# Reading an antibody interface, mutation by mutation

The target was a plasmid stabilization protein from an unclassified Candidatus Melainabacteria organism, and the sequence used may represent one domain of it.

Target sequence: MYQLNLLESPRKFLKKLSDKKLLLNLCHKIEELKYNPFPVGSKKLKDNLGYRLRTGDYRILYAVDKTIQIIEIYKIGHRRDVYR

The binder was an antibody Fv, made of heavy-chain (HC) and light-chain (LC) variable domains, each numbered sequentially from its first residue.

Starting design: VH: QVQLVQSGAEVKKPGASVKVSCKASGYTFTRYQNNWVRQAPGQGLEWMGLIYPPSGTTNYAQKLQGRVTMTTDTSTSTAYMELRSLRSDDTAVYYCARSLFGLGFDYWGQGTLVTVSS VL: DIQMTQSPSSLSASVGDRVTITCKASQNVSWSFGWYQQKPGKAPKRLIYSFGLLSSGVPSRFSGSGSGTEFTLTISNLQPEDFATYYCQQDYNGRYTFGQGTKLEIK

Here is the predicted structure of the unmutated complex.
């Protein structure tokens, strides 16, 4: 099981989220990462930006350190906004 | 509807073991963590540990490490908690509860009283 | 291990009052916080999850707030059915911790 580190930006995103169905979907995806860092729907990003995991129009951006088994979630957002 | 139904009350002597079951229905068993929480008479809630059914991965409370084993049977959607080397201070109601990352424990079993007395 | 200190340990209030229960973590919680209600002889019931979202069927007179290491449950317009014990809970790295509980007694 990977240790999960949720950075401040994605923490704030989830805290503000009032859409309960979306919150549930995101939580299922995040749970899956703890046990499999590369599930179906994951994709490696360019420029050492780690990976993204999609659910609907939303993206979870994360880095994986296989050596110490840490996943760091550094951004969550709508696909229009999450990459800047 | 989501349900967690636990096995019946047990009376045990010190040094024995107990195994409590928790049968899940109304949801996809393999998509949620299964937790065990106990409550001694007149006391608060104590988290004992969890198991993630697809991988069998467990995470136990430190004070119970070495005495507790959590397992699942995915074909019956049932979680189990076994506590060994029972002492009188293990007398409690034992609850199962499911969890998902970030959402806490939304559904709980009815509880199983385990009494440890000589 | 993260320790959760809940205050007060017991509280008496009247119907219609506004009450606040506080929970302090020994270090900044990484990510999630919730509140549970337990009536005698019953399993706990989730009231609030994800720091402030109400569970289905929970009246809007219940609210949760807080950040960092300090979190509160507020019950406005207290009703007789709110007599219960309340627990805070946090999740840190897949380990759960409950506060010691607050017994709310209605006069």
């Amino acid at each position: 099981m990977y240790q999960l580190n949720l950075l401040e930006s994605p923490r704030k995103f989830l805290k503000k989220l009032s859409d309960k169905k979306l919150l549930l979907n995101l939580c299922h995806k995040i749970e899956e990462l703890k046990y499999n860092p590369f599930p179906v729907g994951s994709k490696k990003l360019k420029d050492n930006l780690g990976y993204r995991l999609r659910t609907g129009d939303y993206r979870i951006l994360y880095a994986v350190d296989k050596t110490i088994q840490i996943i760091e979630i550094y951004k969550i957002g709508h696909r229009r906004d999450v990459y800047r | 509807q989501v349900q967690l139904v636990q096995s019946g009350a047990e009376v045990k002597k010190p040094g024995a073991s107990v195994k409590v079951s928790c049968k899940a229905s109304g949801y996809t068993f393999t998509r949620y963590q299964n937790n065990w929480v106990r409550q001694a008479p007149g006391q608060g809630l104590e988290w004992m540990g969890l198991i993630y059914p697809p991988s069998g991965t467990t995470n136990y409370a430190q004070k119970l490490q070495g005495r507790v084993t959590m397992t699942t049977d995915t074909s019956t959607s049932t979680a189990y908690m076994e506590l060994r080397s029972l002492r009188s201070d293990d007398t409690a109601v034992y609850y199962c509860a499911r969890s998902l990352f970030g959402l806490g424990f939304d559904y709980w079993g009815q509880g199983t009283l385990v009494t440890v007395s000589s | 291990d993260i320790q959760m200190t809940q205050s007060p340990s017991s509280l008496s209030a009247s119907v219609g009052d506004r009450v606040t229960i506080t929970c302090k973590a020994s270090q900044n919680v990484s990510w999630s916080f919730g509140w549970y209600q337990q009536k005698p002889g019953k399993a706990p019931k989730r009231l609030i999850y994800s720091f402030g979202l109400l569970s289905s069927g929970v009246p809007s007179r219940f609210s949760g707030s807080g950040s960092g290491t300090e979190f509160t449950l507020t019950i406005s317009n207290l009703q007789p059915e709110d007599f219960a014990t309340y627990y805070c809970q946090q999740d840190y790295n897949g380990r759960y911790t409950f506060g010691q509980g607050t017994k709310l007694e209605i006069k």

The site combined the target's N-terminal strand with helical stretches running from Arg11 to Tyr35. It offered hydrophobic side chains such as Leu4, Leu6 and Ile30 alongside charged ones such as Glu31 and Lys34.

Nothing was measured in the lab: the structures and the outcomes alike came from computer prediction. Each variant was compared with the best design up to that point, called the parent sequence.

## HC Thr57Val

HC Thr57Val, in CDR-H2, came out level with the parent sequence in the prediction and was not kept. Threonine and valine have nearly the same shape, and both rested against target Tyr35, which suggests that the hydroxyl added little. Elsewhere, HC Gln33 lost its hydrogen bond to target Lys34 at no evident cost.

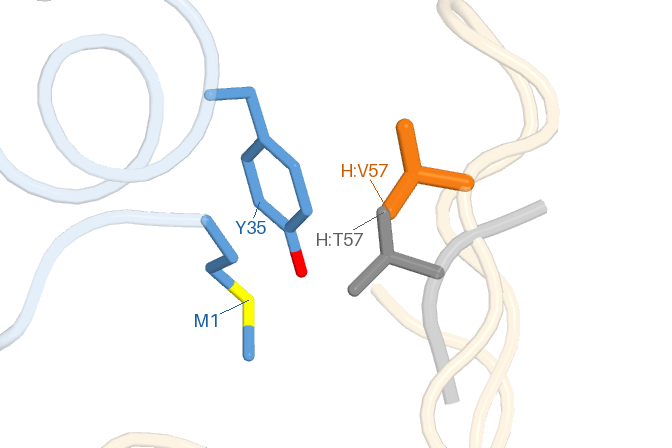
HC Thr57Val near target Met1 and Tyr35, with the old side chain in gray, the new one in orange and target residues in blue. Each close-up shows one of several predicted models, with close polar atoms joined by dashes; only those that persist from model to model count as bonds in the text.

## LC Leu53Trp

LC Leu53Trp came out ahead in the prediction. The CDR-L2 leucine had only grazed target Leu23, whereas tryptophan lay against Leu14, Lys15 and Leu23. Its broad ring probably helped by covering the leucines and the hydrocarbon stem of the lysine. HC Phe101 also picked up a contact with target Cys27. This variant became the parent sequence.

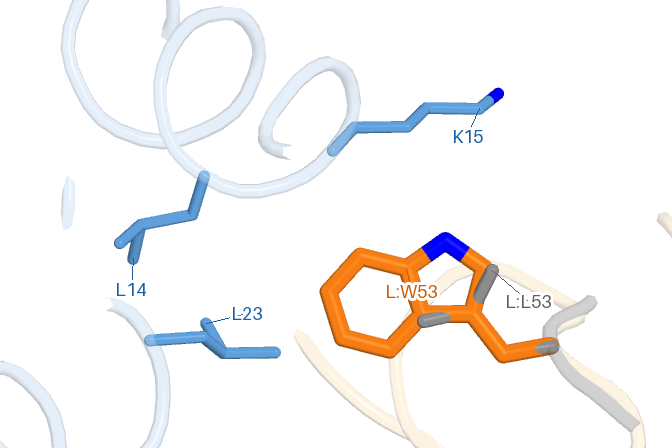
LC Leu53Trp with target Leu14, Lys15 and Leu23, the old binder superimposed on the new pose.

## HC Phe101Tyr

The prediction showed no real change for HC Phe101Tyr, in CDR-H3. Phenylalanine had contacted target Leu4, Leu6, Cys27, Ile30 and Glu31, with a backbone hydrogen bond to Glu31. Tyrosine retained only the packing with Leu4, Ile30 and Glu31, while LC Trp31 gained a contact with target Leu14. The contacts do not explain why these losses cost so little. Phenylalanine stayed.

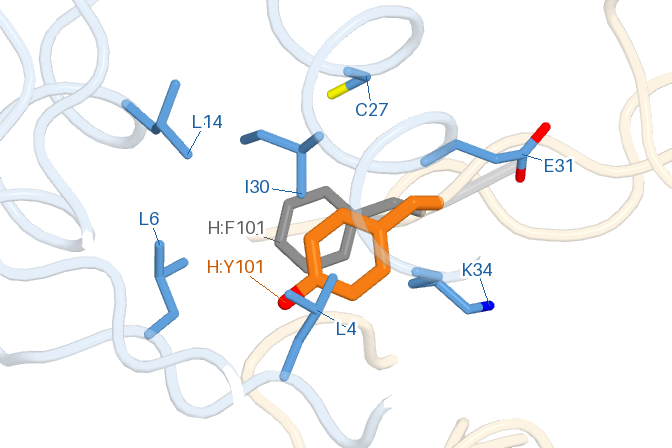
HC Phe101Tyr among target Leu4, Leu6, Leu14, Cys27, Ile30, Glu31 and Lys34.

## LC Trp31Phe

LC Trp31Phe, in CDR-L1, finished about even in the prediction. Tryptophan had lain against target Leu6 and Arg11, and the smaller ring kept Leu6 while trading Arg11 for Leu14. Either aromatic seemed adequate for this largely hydrophobic spot, and the parent sequence was left alone.

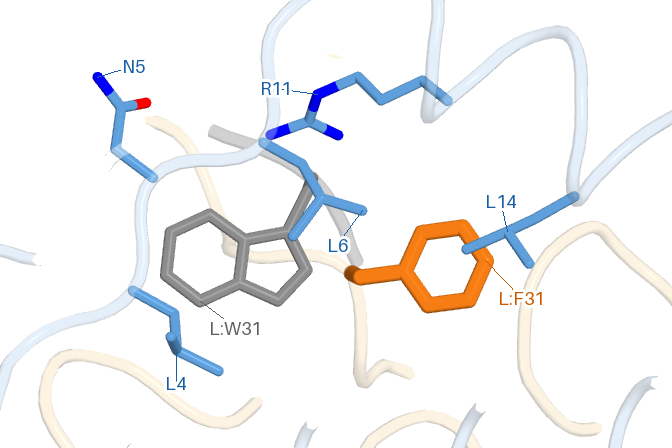
LC Trp31Phe beside target Leu4, Asn5, Leu6, Arg11 and Leu14.

## HC Leu103Met

With HC Leu103Met, the design moved ahead in the prediction. In the parent sequence, this CDR-H3 leucine only brushed target Leu24. Methionine settled against both Leu23 and Leu24, plausibly because its longer, unbranched chain could reach a nonpolar surface that leucine mostly missed. The mutation was carried forward.

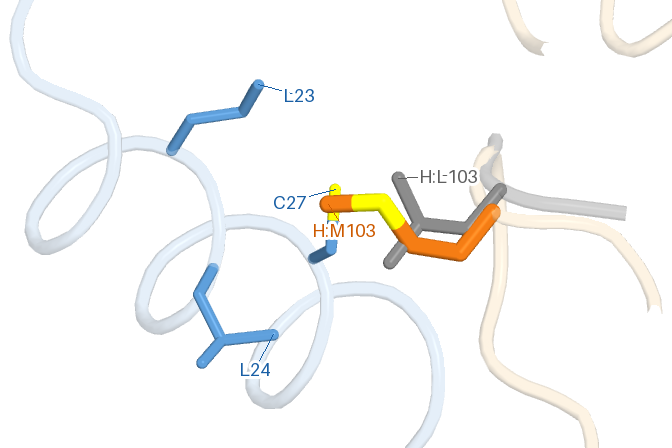
HC Leu103Met near target Leu23, Leu24 and Cys27.

## HC Tyr32Leu

HC Tyr32Leu fell behind in the prediction and was dropped. Both side chains contacted target His28 from CDR-H1, but with leucine, neighbouring HC Arg31 lost its backbone hydrogen bond to His28, and LC Trp53 lost touch with target Lys15. A flat aromatic ring may sit better against histidine and help hold the surrounding loop in place.

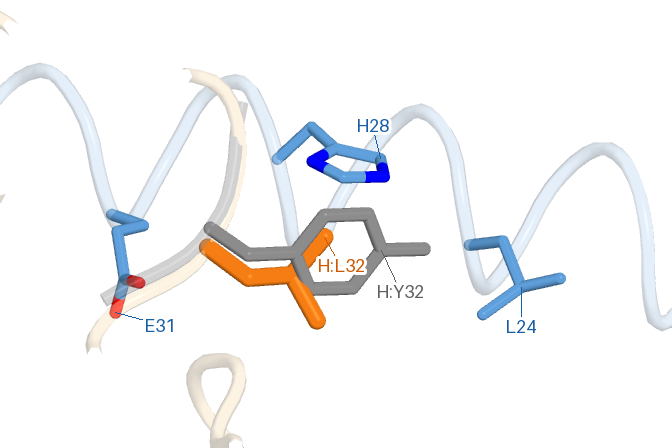
HC Tyr32Leu with target Leu24, His28 and Glu31.

## HC Gln33Thr

The prediction put HC Gln33Thr ahead. Glutamine, in CDR-H1, had hydrogen-bonded to target Glu31, Lys34 and Tyr35 and pressed against Glu31 and Tyr35. Threonine kept just the hydrogen bonds to Glu31 and Tyr35, so added contacts cannot explain the gain. A short side chain may have made those bonds with less crowding and less flexibility to give up. Thr33 joined the parent sequence.

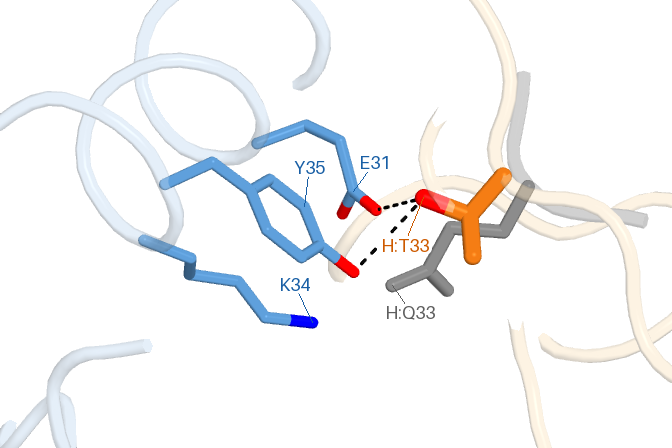
HC Gln33Thr facing target Glu31, Lys34 and Tyr35.

## LC Trp31Phe/Gly94Thr

Together, LC Trp31Phe/Gly94Thr came out ahead in the prediction, and both were kept. Phe31 contacted target Leu6 and Arg11, just as tryptophan had. In CDR-L3, Gly94 had scarcely reached target Met1, while threonine supplied a side chain that met both Met1 and Gln3.

The surroundings shifted too. LC Tyr92 gained a hydrogen bond to target Asn5, LC Tyr96 gained one to target Lys34, and HC Phe101 now touched Lys34, although LC Asn93 lost its packing with Gln3. Since Trp31Phe had been neutral in an earlier parent sequence, Gly94Thr is the likelier contributor, but it was never tried alone and the gain belongs to the pair.

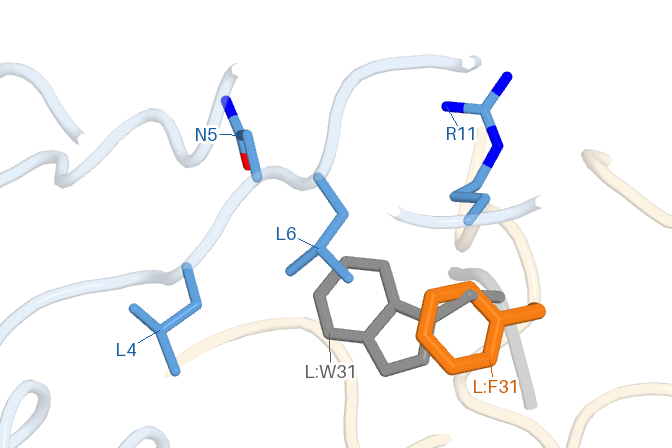
LC Trp31Phe, one mutation of the pair, with target Leu4, Asn5, Leu6 and Arg11.

## HC Tyr52Arg

HC Tyr52Arg, in CDR-H2, ended up behind in the prediction and was discarded. Arginine still lay against target Tyr35, as tyrosine had, but formed no salt bridge with nearby Glu31 or Glu32. HC Asn59 lost contact with target Met1, and the hydrogen bond from LC Tyr96 to target Lys34 disappeared. Replacing a rigid ring with a flexible, charged chain may have unsettled this end of the interface.

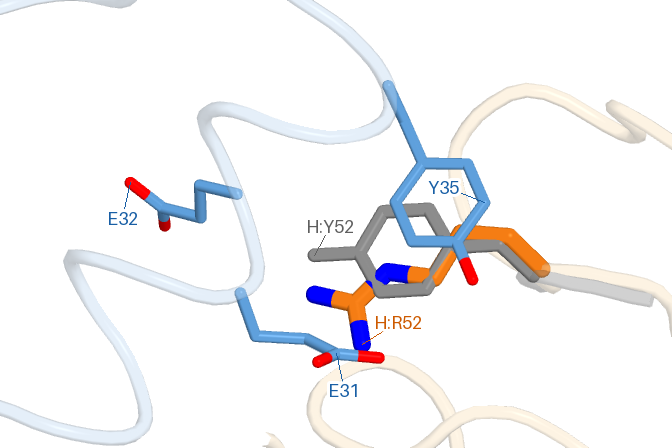
HC Tyr52Arg near target Glu31, Glu32 and Tyr35.

## HC Ser55Glu

HC Ser55Glu left the prediction essentially unchanged and was not adopted. Serine sat at the rim in CDR-H2, just skimming target Tyr35. Glutamate skimmed Tyr35 and Asn36 without engaging either, so its charge probably remained in solvent.

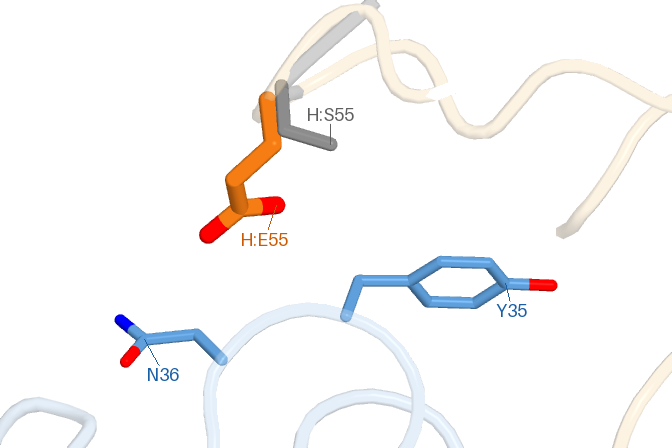
HC Ser55Glu beside target Tyr35 and Asn36.

## HC Ser55Val

At the same position, HC Ser55Val drew level in the prediction. Serine's faint contact with target Tyr35 gave way to no consistent contact at all. With small polar, acidic and hydrophobic residues faring alike, the position appeared to contribute little, and serine remained.

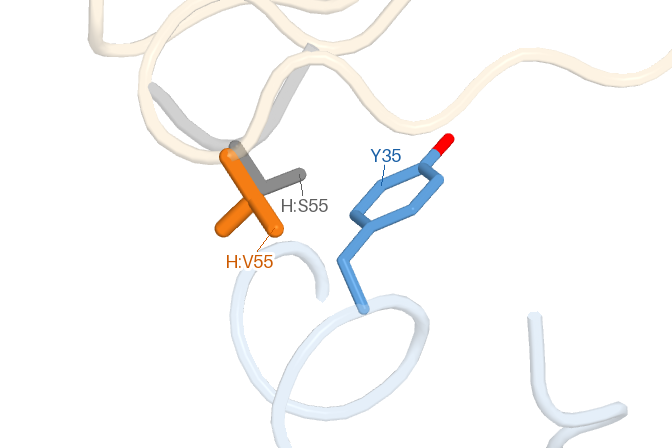
HC Ser55Val with target Tyr35.

## LC Asn93Gln

LC Asn93Gln came out neither ahead nor behind in the prediction. Both amides made only glancing contact with target Gln3 from CDR-L3, so the extra methylene apparently brought nothing useful within reach. The parent sequence kept asparagine.

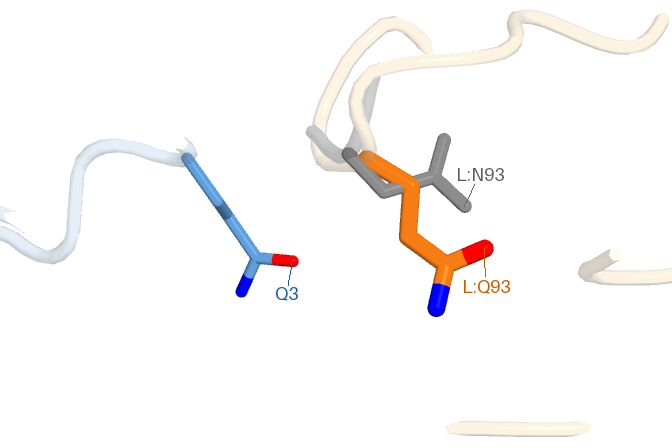
LC Asn93Gln next to target Gln3.

## HC Phe101Gly/LC Phe51Arg

The combination HC Phe101Gly/LC Phe51Arg came out behind in the prediction. Glycine preserved the backbone hydrogen bond to target Glu31 but gave up all the ring's packing with Leu4, Leu6, Cys27, Ile30, Glu31 and Lys34. In CDR-L2, Phe51 had covered target Arg11, Leu14 and Lys15, whereas arginine found no stable partner, perhaps repelled by those basic residues.

HC Leu100, HC Met103 and LC Phe31 also lost their respective contacts with target Cys27, Leu23 and Leu6. New hydrogen bonds from LC Ser30 to target Asn5 and from the LC Ser50 backbone to target Arg11 did not compensate, nor did a contact between LC Phe31 and target Glu8. Lost aromatic packing is the likely cause, though the blame cannot be divided between the mutations. Neither was kept.

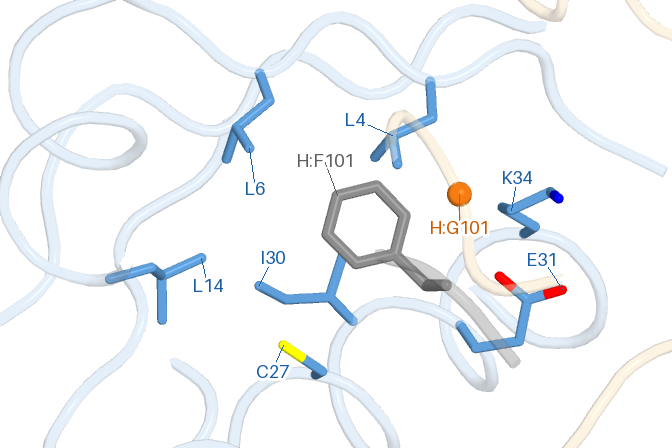
HC Phe101Gly, one mutation of the pair, among target Leu4, Leu6, Leu14, Cys27, Ile30, Glu31 and Lys34.

## HC Leu50Tyr/LC Thr94Leu

For HC Leu50Tyr/LC Thr94Leu, the prediction was roughly a tie. Tyrosine, in CDR-H2, kept leucine's contacts with target Met1 and Tyr35 and added a hydrogen bond to Lys34. LC Leu94 held on to Met1 but lost Gln3. Meanwhile, LC Tyr92 gained a backbone hydrogen bond to target Gln3, and HC Phe101 slipped off Lys34. Gains and losses may have cancelled, and the parent sequence stood.

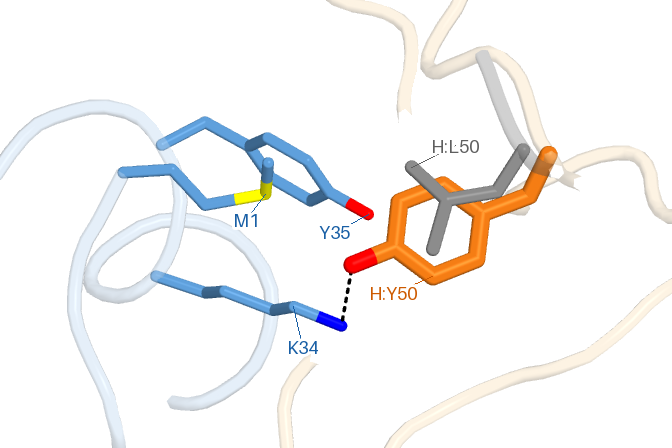
HC Leu50Tyr, one mutation of the pair, with target Met1, Lys34 and Tyr35.

## HC Leu100Tyr/LC Ser30Gly

HC Leu100Tyr/LC Ser30Gly landed behind in the prediction and was set aside. In CDR-H3, tyrosine kept leucine's contacts with target Cys27, His28 and Glu31 and added Leu24. In CDR-L1, glycine gave up serine's faint touch on target Arg11. HC Arg31 and Tyr32 gained hydrogen bonds to target Asn25 and His28, respectively, and HC Met103 reached Leu24, while HC Phe101 lost Lys34.

These mostly added contacts do not account for the decline. The bulkier ring or a looser CDR-L1 could have been responsible, but neither mutation was tested alone.

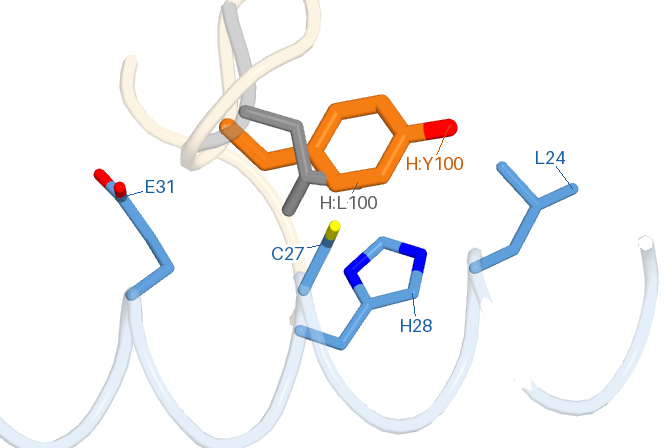
HC Leu100Tyr, one mutation of the pair, against target Leu24, Cys27, His28 and Glu31.

## The best design

The overall best carried HC Gln33Thr/Leu103Met and LC Trp31Phe/Leu53Trp/Gly94Thr. It came out far ahead of the starting design in the prediction, with a confidently modelled interface.

Final design: VH: QVQLVQSGAEVKKPGASVKVSCKASGYTFTRYTNNWVRQAPGQGLEWMGLIYPPSGTTNYAQKLQGRVTMTTDTSTSTAYMELRSLRSDDTAVYYCARSLFGMGFDYWGQGTLVTVSS VL: DIQMTQSPSSLSASVGDRVTITCKASQNVSFSFGWYQQKPGKAPKRLIYSFGWLSSGVPSRFSGSGSGTEFTLTISNLQPEDFATYYCQQDYNTRYTFGQGTKLEIK

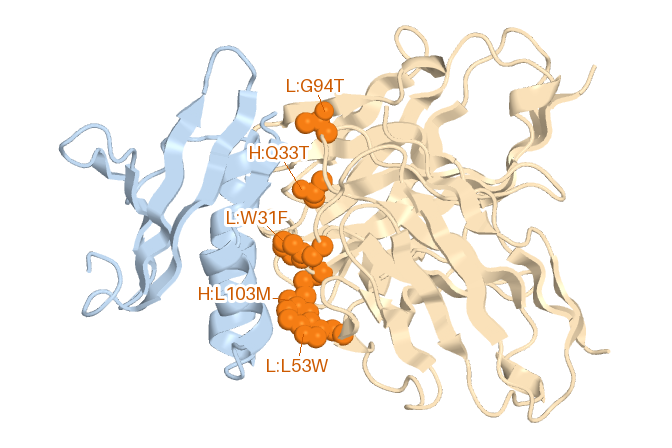
The whole final complex, with the target in pale blue, the binder in pale orange and the side chains that differ from the start as orange spheres.

## What this target wants from a binder

The predictions favor broad hydrophobic coverage. At the centre, that means an aromatic at HC 101 against target Leu4 and Ile30, flanked by HC Leu100 and an aromatic at LC 31. Along the target surface from Arg11 to Leu23, they favor LC Phe51, LC Trp53 and the flexible reach of HC Met103.

On the more polar side, they favor tyrosines at HC 32 and HC 52, against target His28 and Tyr35, and a compact threonine at HC 33 hydrogen-bonding to Glu31 and Tyr35. Near the target's N-terminus, a side chain at LC 94 that reaches Met1 looks useful, with LC Tyr92 bonding to Gln3 and Asn5 and LC Tyr96 to Lys34.

The predictions argue against trading interface aromatics for leucine at HC 32 or arginine at HC 52, and against removing the HC 101 and LC 51 rings together. They showed little reward for the changes tried at HC 55, HC 57 and LC 93, and extra contacts alone were no guarantee of stronger predicted binding.